# Recognition of a TOBE domain protein by an antibody Fv

The target is a TOBE domain protein from Chlorobiaceae, and the sequence shown may be a single domain of it.

Target sequence: MNRLSAVISSIDQYESLFMLELDASGITLEMLLFDLQPFFRTGSSVQVLFKETEVALAKGLAEETSFSNIFPAIITAIKKGRILAEISLQSKAGSMGSIITMKAAMRLGLQIHDEVTVLVKASQLSLEALP

Starting antibody Fv: VH: QVQLVQSGAEVKKPGSSVKVSCKASGYTSDILSFEWVRQAPGQGLEWMGIIRIILRTTDYNQRFKGRVTITADESTSTAYMELSSLRSEDTAVYYCARPGNGGYRELALWGQGTLVTVSS VL: DIVMTQTPLSLSVTPGQPASISCRSSQSVQVKPRRNRLHWYLQKPGQSPQLLIYEASNRASGVPDRFSGSGSGTDFTLKISRVEAEDVGVYYCMQSMEYPKTFGQGTKLEIK

Here is the predicted structure of the unmutated complex.
């Protein structure tokens, strides 16, 4: 489970649907929720949660995609398995992991210290209040 | 649009040090590292080193190890290159650059260069 | 360190004629099939270097179609199909496979 510290910068609601923007150390994150606890409001400090299996990686420009969360990171470690590769990443928003297939890792030619693009859908992010 | 803007030309005496700055302006949230390259008059390009600002790690060309220190201020998106024990053969234009985010490690964006002249 | 060797070191071309520059590395700069850590730069007189070609064959943004790159492994070529006056400058190849990154000696292109 990836965790990034962020501050809620805006909340847009229509019926039971909430679209949030968050500031994570200068990276703007977008989050789509179908329920928002009332104590979360603009200015709240939160943890943004997402699974490593939901983190996609790209080389080159990734501007023509449906991903709402697009930001750069540096690869700090690569753990290669037979079927899966575990990629450790550092971004300005914090450390995170990505789990992709070995076929994808080989196709991308990933090396430690490569700068890559992280892609996460708005619906794949969730909130946790800070302790 | 990101631009890399370097500090002005300097004239230094042998044995002294110089510190050149490189500030990224514009949209800077995608800048994770800075690199330095120098070019002596009439000569080719020589890579000096890299700082990965979010990892706080550096790699130096061994030809400069011991004399070059590369640092950064993440809050201002500014990198610095300090070269010590200057000699006349250190007279050069010093460029900062950054790789693109595509993972190719190319030098995608360059500063305007800073002339450092070392003379008595 | 990976040594990059350019040939020729100087090239004088009549406007409208083609030009070709060779770059050879002392060891492979190939990461995987069709992906090479080899890039081309142009330094126009009085200017900073600018990226022309990345990963051997991809033109950088704003680079005219008359520039093309090819090659793999250890042997690479930059071609200009029709040289124009604005193409004057020094061309460098650079490898990014290993640190330190290293450049070729440069090829000076002049107009006859």
């Amino acid at each position: 489970m990836n965790r990034l510290s962020a501050v809620i910068s805006s909340i847009d609601q229509y019926e039971s649907l909430f679209m949030l923007e968050l500031d994570a150390s200068g990276i703007t994150l977008e989050m789509l929720l179908f329920d928002l606890q009332p104590f979360f409001r603009t200015g709240s400090s939160v943890q943004v949660l997402f699974k490593e299996t939901e983190v996609a990686l790209a080389k080159g420009l990734a501007e023509e995609t449906s991903f709402s969360n697009i930001f750069p990171a540096i690869i700090t470690a690569i753990k290669k398995g037979r079927i899966l590769a575990e990629i450790s990443l550092q971004s300005k928003a914090g450390s995170m992991g990505s789990i992709i297939t070995m076929k994808a890792a080989m196709r991308l030619g990933l090396q430690i210290h490569d700068e890559v693009t992280v892609l996460v859908k708005a619906s794949q992010l969730s909130l946790e209040a800070l302790p | 649009q990101v631009q890399l803007v370097q500090s002005g030309a300097e004239v230094k005496k042998p044995g002294s040090s110089v510190k050149v700055s490189c500030k990224a302006s514009g949209y800077t949230s995608d800048i994770l590292s800075f690199e330095w390259v120098r070019q002596a008059p009439g000569q080719g390009l020589e890579w000096m080193g890299i700082i990965r600002i979010i990892l706080r790690t550096t790699d130096y060309n061994q030809r400069f190890k011991g004399r070059v220190t590369i640092t950064a201020d993440e809050s201002t998106s500014t990198a610095y290159m300090e070269l010590s024990s200057l000699r006349s053969e250190d007279t050069a234009v010093y460029y900062c650059a950054r790789p693109g985010n595509g993972g190719y490690r190319e030098l995608a964006l360059w500063g305007q260069g800073t002339l450092v002249t070392v003379s008595s | 360190d990976i040594v990059m060797t350019q040939t020729p070191l100087s090239l004088s071309v009549t406007p409208g004629q083609p030009a070709s520059i060779s770059c050879r590395s002392s060891q492979s700069v190939q990461v995987k099939p069709r992906r090479n850590r080899l890039h081309w730069y142009l330094q126009k007189p009085g200017q900073s270097p600018q990226l022309l070609i990345y990963e051997a064959s991809n033109r950088a943004s704003g680079v005219p179609d008359r520039f093309s790159g090819s090659g793999s492994g250890t042997d690479f070529t930059l071609k200009i199909s029709r040289v124009e006056a604005e193409d004057v400058g020094v061309y460098y190849c650079m490898q990014s496979m290993e640190y330190p990154k290293t450049f070729g000696q440069g090829t000076k292109l002049e107009i006859k």

Numbering is sequential along each chain and follows no antibody scheme. The target's site spans a strand surface bearing P72, I74, Q90 and H113, the acidic pair D114 and E115, a loop at K59 and G60, and a helix end and loop from M106 to I112. The heavy chain covers the strands, while the light chain lies toward the helix end.

All structures and binding outcomes here are computational estimates, and none has been measured.

## Design 1: heavy L55W and G100Y

With heavy L55W and G100Y, predicted binding is greatly reduced from the start. Heavy L55 originally rests against target I74, T76 and Q90, and heavy G100 grazes target E115. The variant cannot be placed reliably. Both edits add bulk, so crowding is plausible at either position.

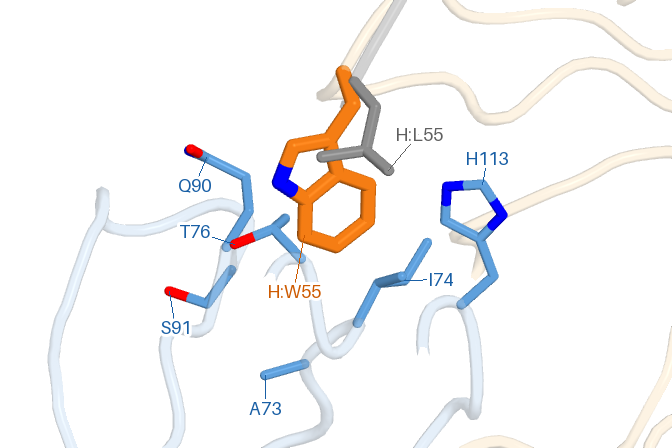
Heavy L55W is overlaid on the earlier pose near target I74, T76 and Q90, with the old side chain gray, the new one orange and target residues blue. Each close-up shows one of several predicted models, with close polar atoms joined by dashes; the description keeps to bonds found in a majority of the models.

## Design 2: heavy R52H

Heavy R52H ranks far worse than the start, which remains the running best. The arginine in CDR-H2 lies against target H113 and hydrogen-bonds to it. Histidine yields no dependable complex, perhaps because its shorter side chain cannot span the same distance.

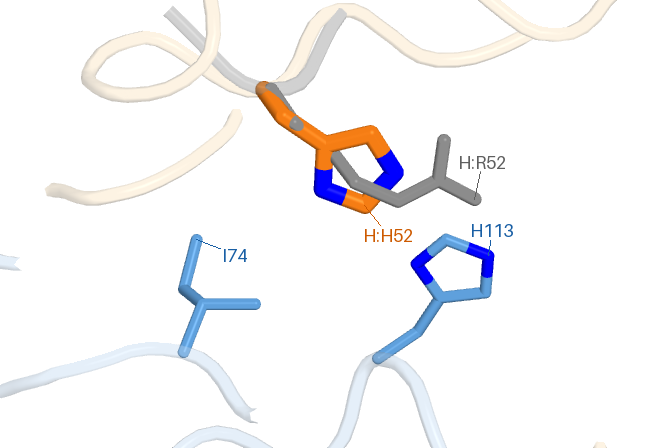
Heavy R52H is shown beside target I74 and H113.

## Design 3: heavy R52Q and R105Y

Predicted affinity decreases when heavy R52Q and R105Y are combined. The edits replace both the partner of target H113 and the CDR-H3 arginine that forms a salt bridge with target D114 and a hydrogen bond to the I112 backbone. Tyrosine cannot supply that charge, but the new pose is uncertain and neither edit can be singled out.

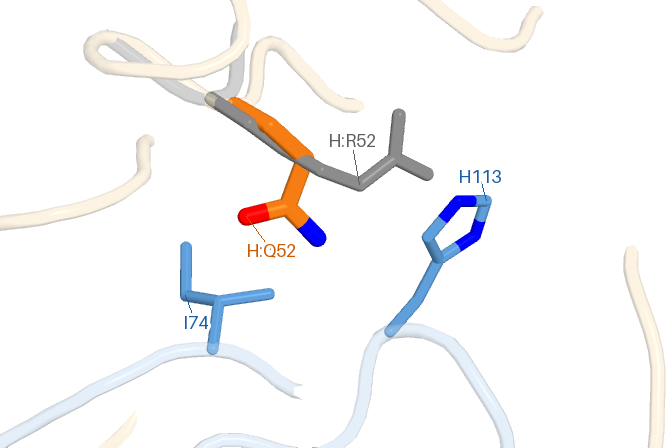
Heavy R52Q appears with target I74 and H113.

## Design 4: heavy N101H and G102P

Heavy N101H with G102P leaves predicted binding essentially unchanged. Heavy N101 contacts target P72 and hydrogen-bonds to E115, whereas histidine only brushes target L61. Proline keeps the glycine's backbone hydrogen bond to target G60 and adds contact with E115 and V116. Heavy R98 gains a salt bridge to target E115, and heavy S29 a backbone hydrogen bond to target K92. Gains and losses may cancel, and neither edit is kept.

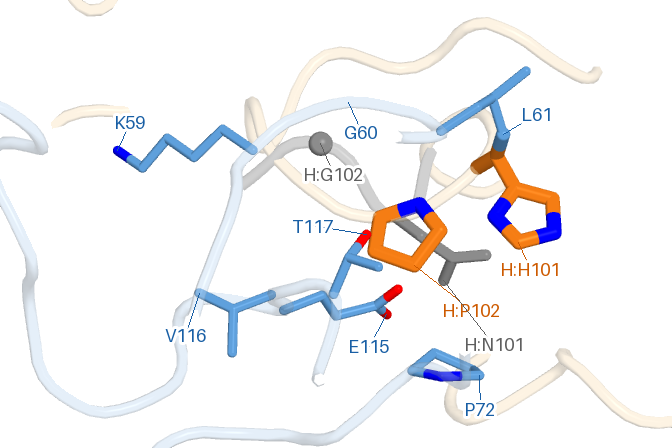
Heavy N101H and G102P are drawn among target G60, L61, P72, E115 and V116.

## Design 5: light M97L

Light M97L is expected to enhance affinity, and this design becomes the running best. Methionine in CDR-L3 hardly reaches target Q111, while leucine engages it through a backbone hydrogen bond. Heavy R105 also settles against target Q111, and light R37 hydrogen-bonds to the target G109 backbone. Since a leucine side chain cannot form hydrogen bonds, it probably helps by positioning the surrounding loops.

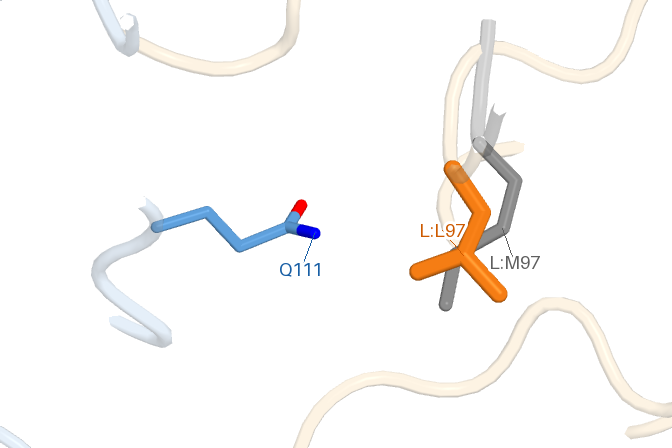
Light M97L is shown next to target Q111.

## Design 6: heavy R52Q

On its own, heavy R52Q sharply reduces predicted binding. In the running best, the arginine lies across target I74 and H113 and hydrogen-bonds to the latter. Glutamine gives no trustworthy pose. It can also donate hydrogen bonds, so the missing property may be reach or contact surface.

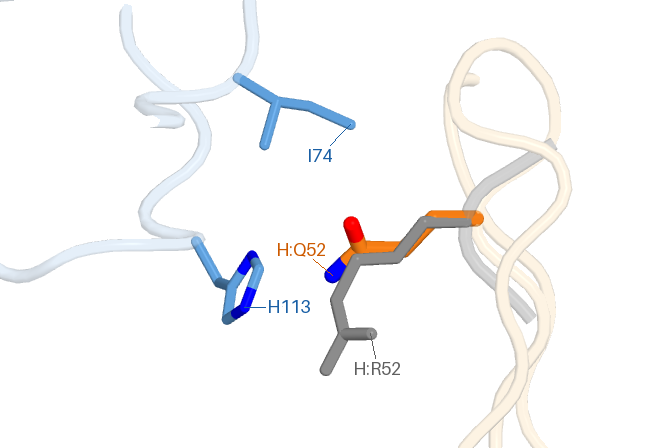
Target I74 and H113 accompany heavy R52Q.

## Design 7: heavy L32K and Y104F

The design carrying heavy L32K and Y104F ranks far worse. Heavy L32 nestles among target P72, A73, I74, K92 and E115, and heavy Y104 leans on target K59. No reliable arrangement emerges for the variant. Phenylalanine preserves the ring, making a charge in the leucine's partly nonpolar niche the likelier problem, although the edits are not separated.

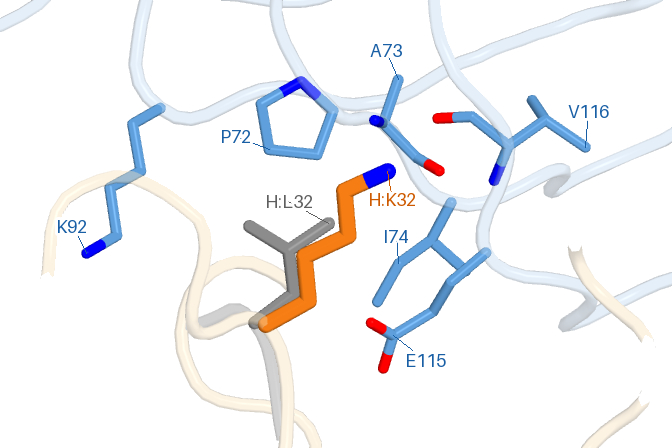
Heavy L32K is superimposed on the earlier pose amid target P72, A73, I74, K92 and E115.

## Design 8: heavy S33T and R105S

Heavy S33T together with R105S is expected to reduce affinity. Heavy S33 hydrogen-bonds to target E115, but threonine merely skims target I74. Serine at heavy 105 gives up the arginine's contacts with target Q111, I112 and D114, and some contacts elsewhere lapse too. Both edits withdraw a partner from the acidic pair, which may explain the decline.

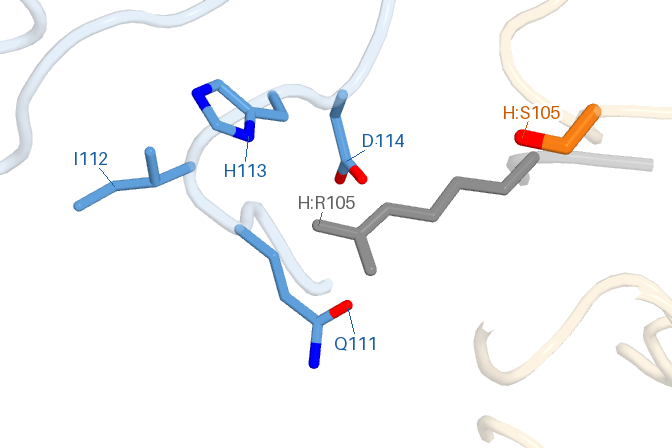
Heavy R105S is shown with target Q111, I112, H113 and D114.

## Design 9: heavy L32D and I54R

After heavy L32D and I54R, predicted affinity decreases steeply. The original side chains both touch target I74, with heavy I54 extending over target Q90, S91 and K92. The variant's placement is unresolved. Charged groups are costly to remove from water, and this patch probably offers too little in return for one or both.

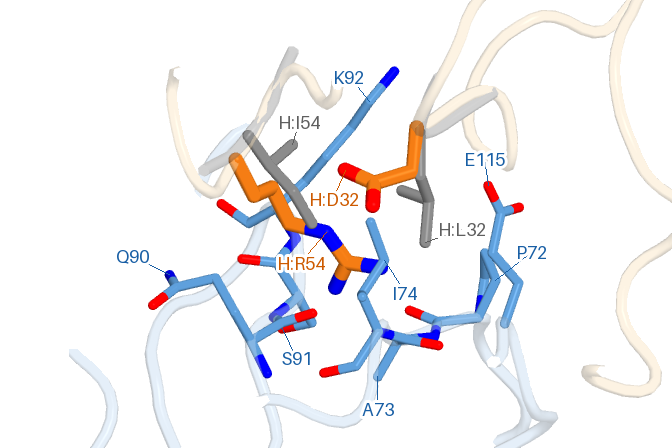
Heavy L32D and I54R are laid onto the earlier pose near target P72, I74, Q90 and K92.

## Design 10: heavy D30K

Heavy D30K greatly reduces predicted binding. The aspartate makes only glancing contact with target P72, and the lysine variant has no dependable pose, so direct contacts do not explain the loss. Repulsion from nearby target K92 is one possibility.

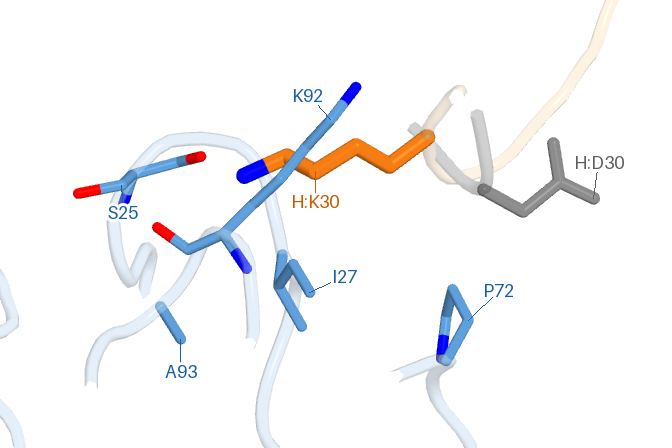
Heavy D30K is overlaid on the earlier pose beside target I27, P72 and K92.

## Design 11: light R37L

Light R37L ranks about level with the running best and is not retained. Leucine loses the salt bridge to target D114 and the hydrogen bonds to Q111 and the G109 backbone, but also removes a positive charge near target K59. Light R35 takes over the bond to target G109, itself approaching K59, and heavy Y104 bonds to the target G60 backbone. These adjustments may offset the loss.

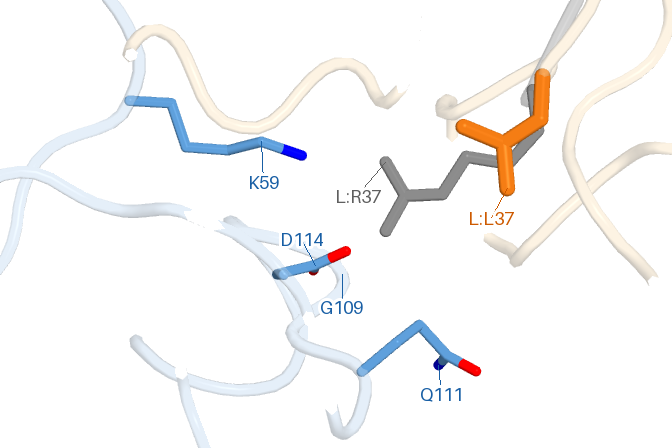
Light R37L appears among target K59, G109, Q111 and D114.

## Design 12: heavy R52N and light R35L

Pairing heavy R52N with light R35L is expected to reduce affinity markedly. Beforehand, heavy R52 covers target I74 and H113, and light R35 hydrogen-bonds to the target R107 backbone. Afterward, the complex cannot be modelled with confidence. The result fits the earlier shortenings of heavy 52, though the light edit may contribute.

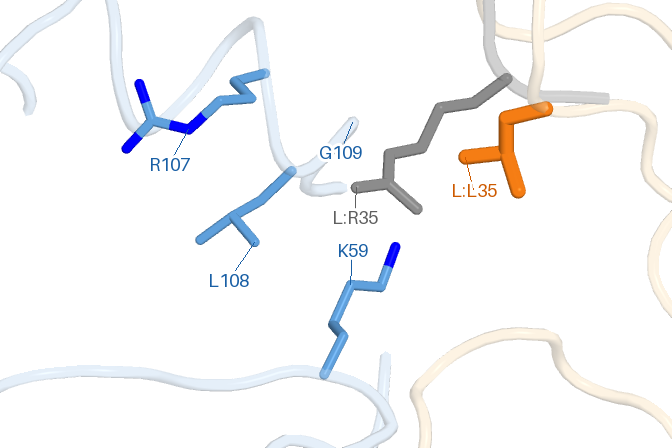
Light R35L is drawn with target K59, R107, L108 and G109.

## Design 13: heavy G102P and light R35H

With heavy G102P and light R35H, predicted binding is greatly improved, and both edits carry forward. Where glycine makes only faint contact, proline fits against target G60, E115 and V116 and shares a backbone hydrogen bond with G60. Light H35 keeps the bond to the target R107 backbone and adds contact along R107, L108 and G109.

Salt bridges form from heavy R98 to target E115 and from light E55 to target K59, while CDR-H1 loses contacts with target K92. Proline may stiffen CDR-H3 while histidine fits the helix end more closely. Neither can be credited alone, especially as the same proline brings no net gain in design 4.

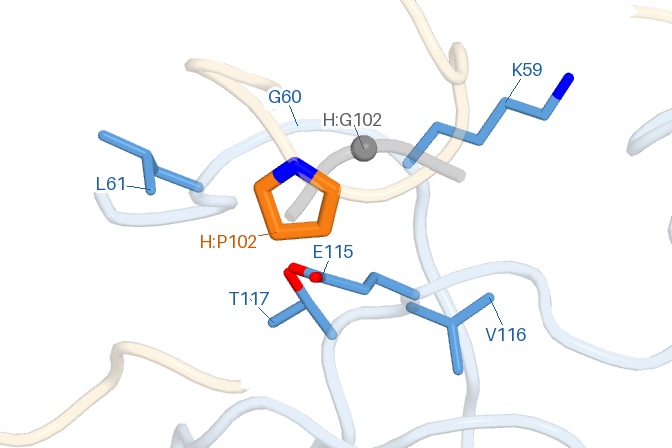
Heavy G102P is shown among target K59, G60, E115 and V116.

## Design 14: heavy R52W and I54V

Predicted affinity increases with heavy R52W and I54V, giving a new running best. Tryptophan gives up the hydrogen bond to target H113 but lies against both H113 and I74. Valine retains the isoleucine's contacts with target I74, Q90 and S91 and adds K92. The links from heavy S33 to target E115 and from light E55 to target K59 disappear. The broad indole ring may cover this surface better than arginine, though valine could share the credit.

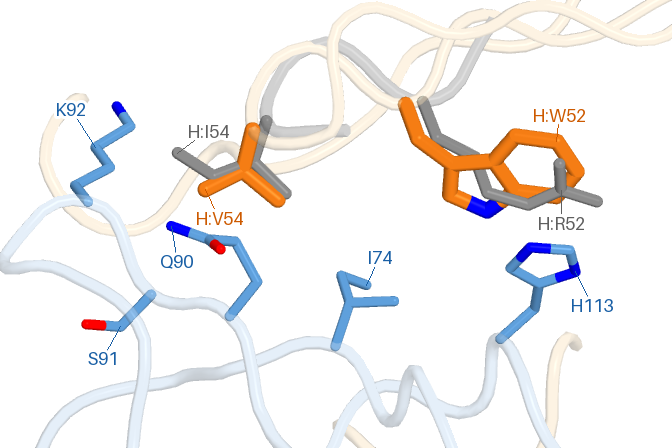
Heavy R52W and I54V appear with target I74, Q90, S91, K92 and H113.

## Design 15: heavy L32Y and W52Y

Heavy L32Y combined with W52Y ranks far worse. Heavy Y32 stays in the leucine's niche, trading contact with target E115 for S91 and hydrogen-bonding to the P72 and K92 backbones. Heavy Y52 still meets target H113 but no longer reaches I74. Lost nonpolar coverage may outweigh the added hydrogen bonds.

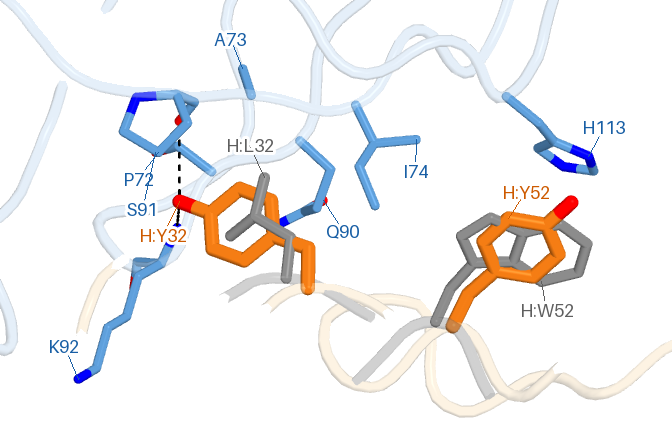
Heavy L32Y and W52Y are drawn near target P72, I74, K92 and H113.

## Design 16: heavy W52Q

Predicted binding is reduced by heavy W52Q. Glutamine only grazes target I74 and H113, which tryptophan covers, and a new salt bridge from heavy D30 to target K92 does not make up the difference. This single edit supports the inference that heavy 52 needs a large contact surface.

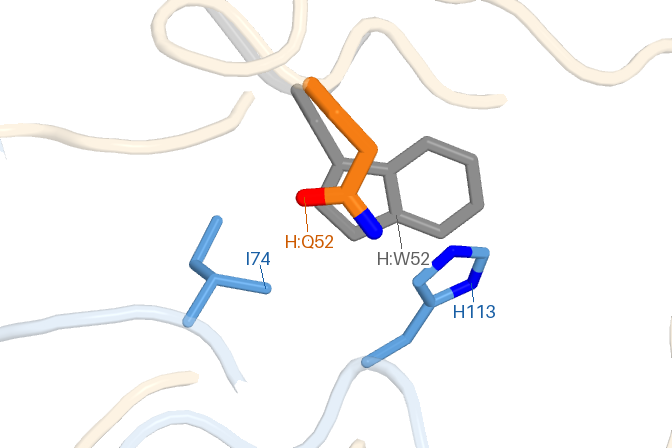
Heavy W52Q is shown alongside target I74 and H113.

## Design 17: heavy L32Y and light K32V

Heavy L32Y with light K32V leaves predicted affinity about the same, so the running best stands. Tyrosine repeats its contacts from design 15, including the hydrogen bonds to the target P72 and K92 backbones. Light V32 rests on target M106 and G109, where lysine scarcely meets M106. The tyrosine thus appears tolerable, pointing to heavy W52Y as the main liability in design 15, unless valine masks a cost here.

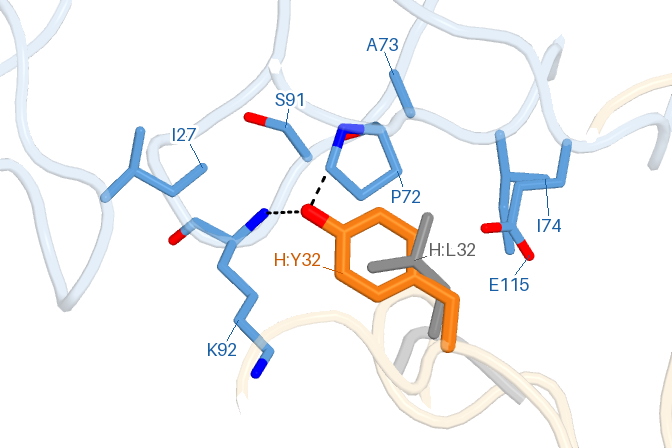
Heavy L32Y appears among target P72, A73, I74, S91 and K92.

## The overall best design

Design 14 is the overall best, ranking far better than the start with a confidently predicted interface. It carries heavy R52W, I54V and G102P, and light R35H and M97L.

Final sequence: VH: QVQLVQSGAEVKKPGSSVKVSCKASGYTSDILSFEWVRQAPGQGLEWMGIIWIVLRTTDYNQRFKGRVTITADESTSTAYMELSSLRSEDTAVYYCARPGNPGYRELALWGQGTLVTVSS VL: DIVMTQTPLSLSVTPGQPASISCRSSQSVQVKPRHNRLHWYLQKPGQSPQLLIYEASNRASGVPDRFSGSGSGTDFTLKISRVEAEDVGVYYCMQSLEYPKTFGQGTKLEIK

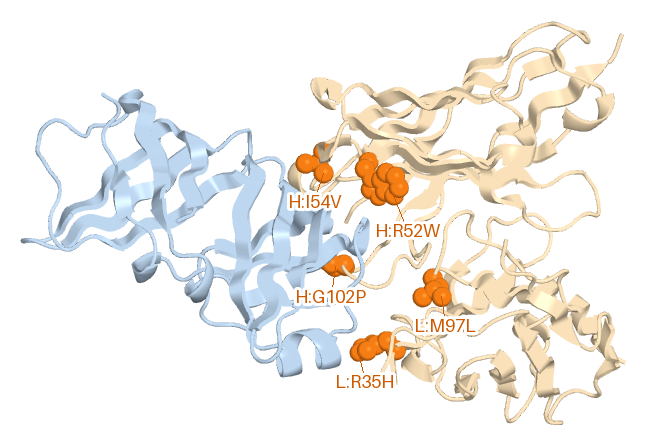
The whole final complex shows the target in pale blue and the binder in pale orange, with side chains that differ from the start as orange spheres.

## What this target wants from a binder

The predictions favor nonpolar coverage around target I74, supplied by heavy L32, W52, V54 and L55. At heavy 52, tryptophan spanning target I74 and H113 features in the best design, and arginine is workable.

The target's acidic pair is predicted to suit positive partners, with heavy R105 at D114 and heavy R98 at E115, although light R37 appears replaceable. Heavy P102 and G103 provide a close backbone fit to target G60 and E115. On the light chain, the favored combination has H35 against target R107 to G109 and L97 beside target Q111.

The predictions disfavor histidine or glutamine at heavy 52 and lysine at heavy 30. With less certainty, because the edits come in pairs, they also argue against asparagine or tyrosine at heavy 52, charges at heavy 32 and 54, extra bulk at heavy 55 and 100, and removal of the arginine at heavy 105.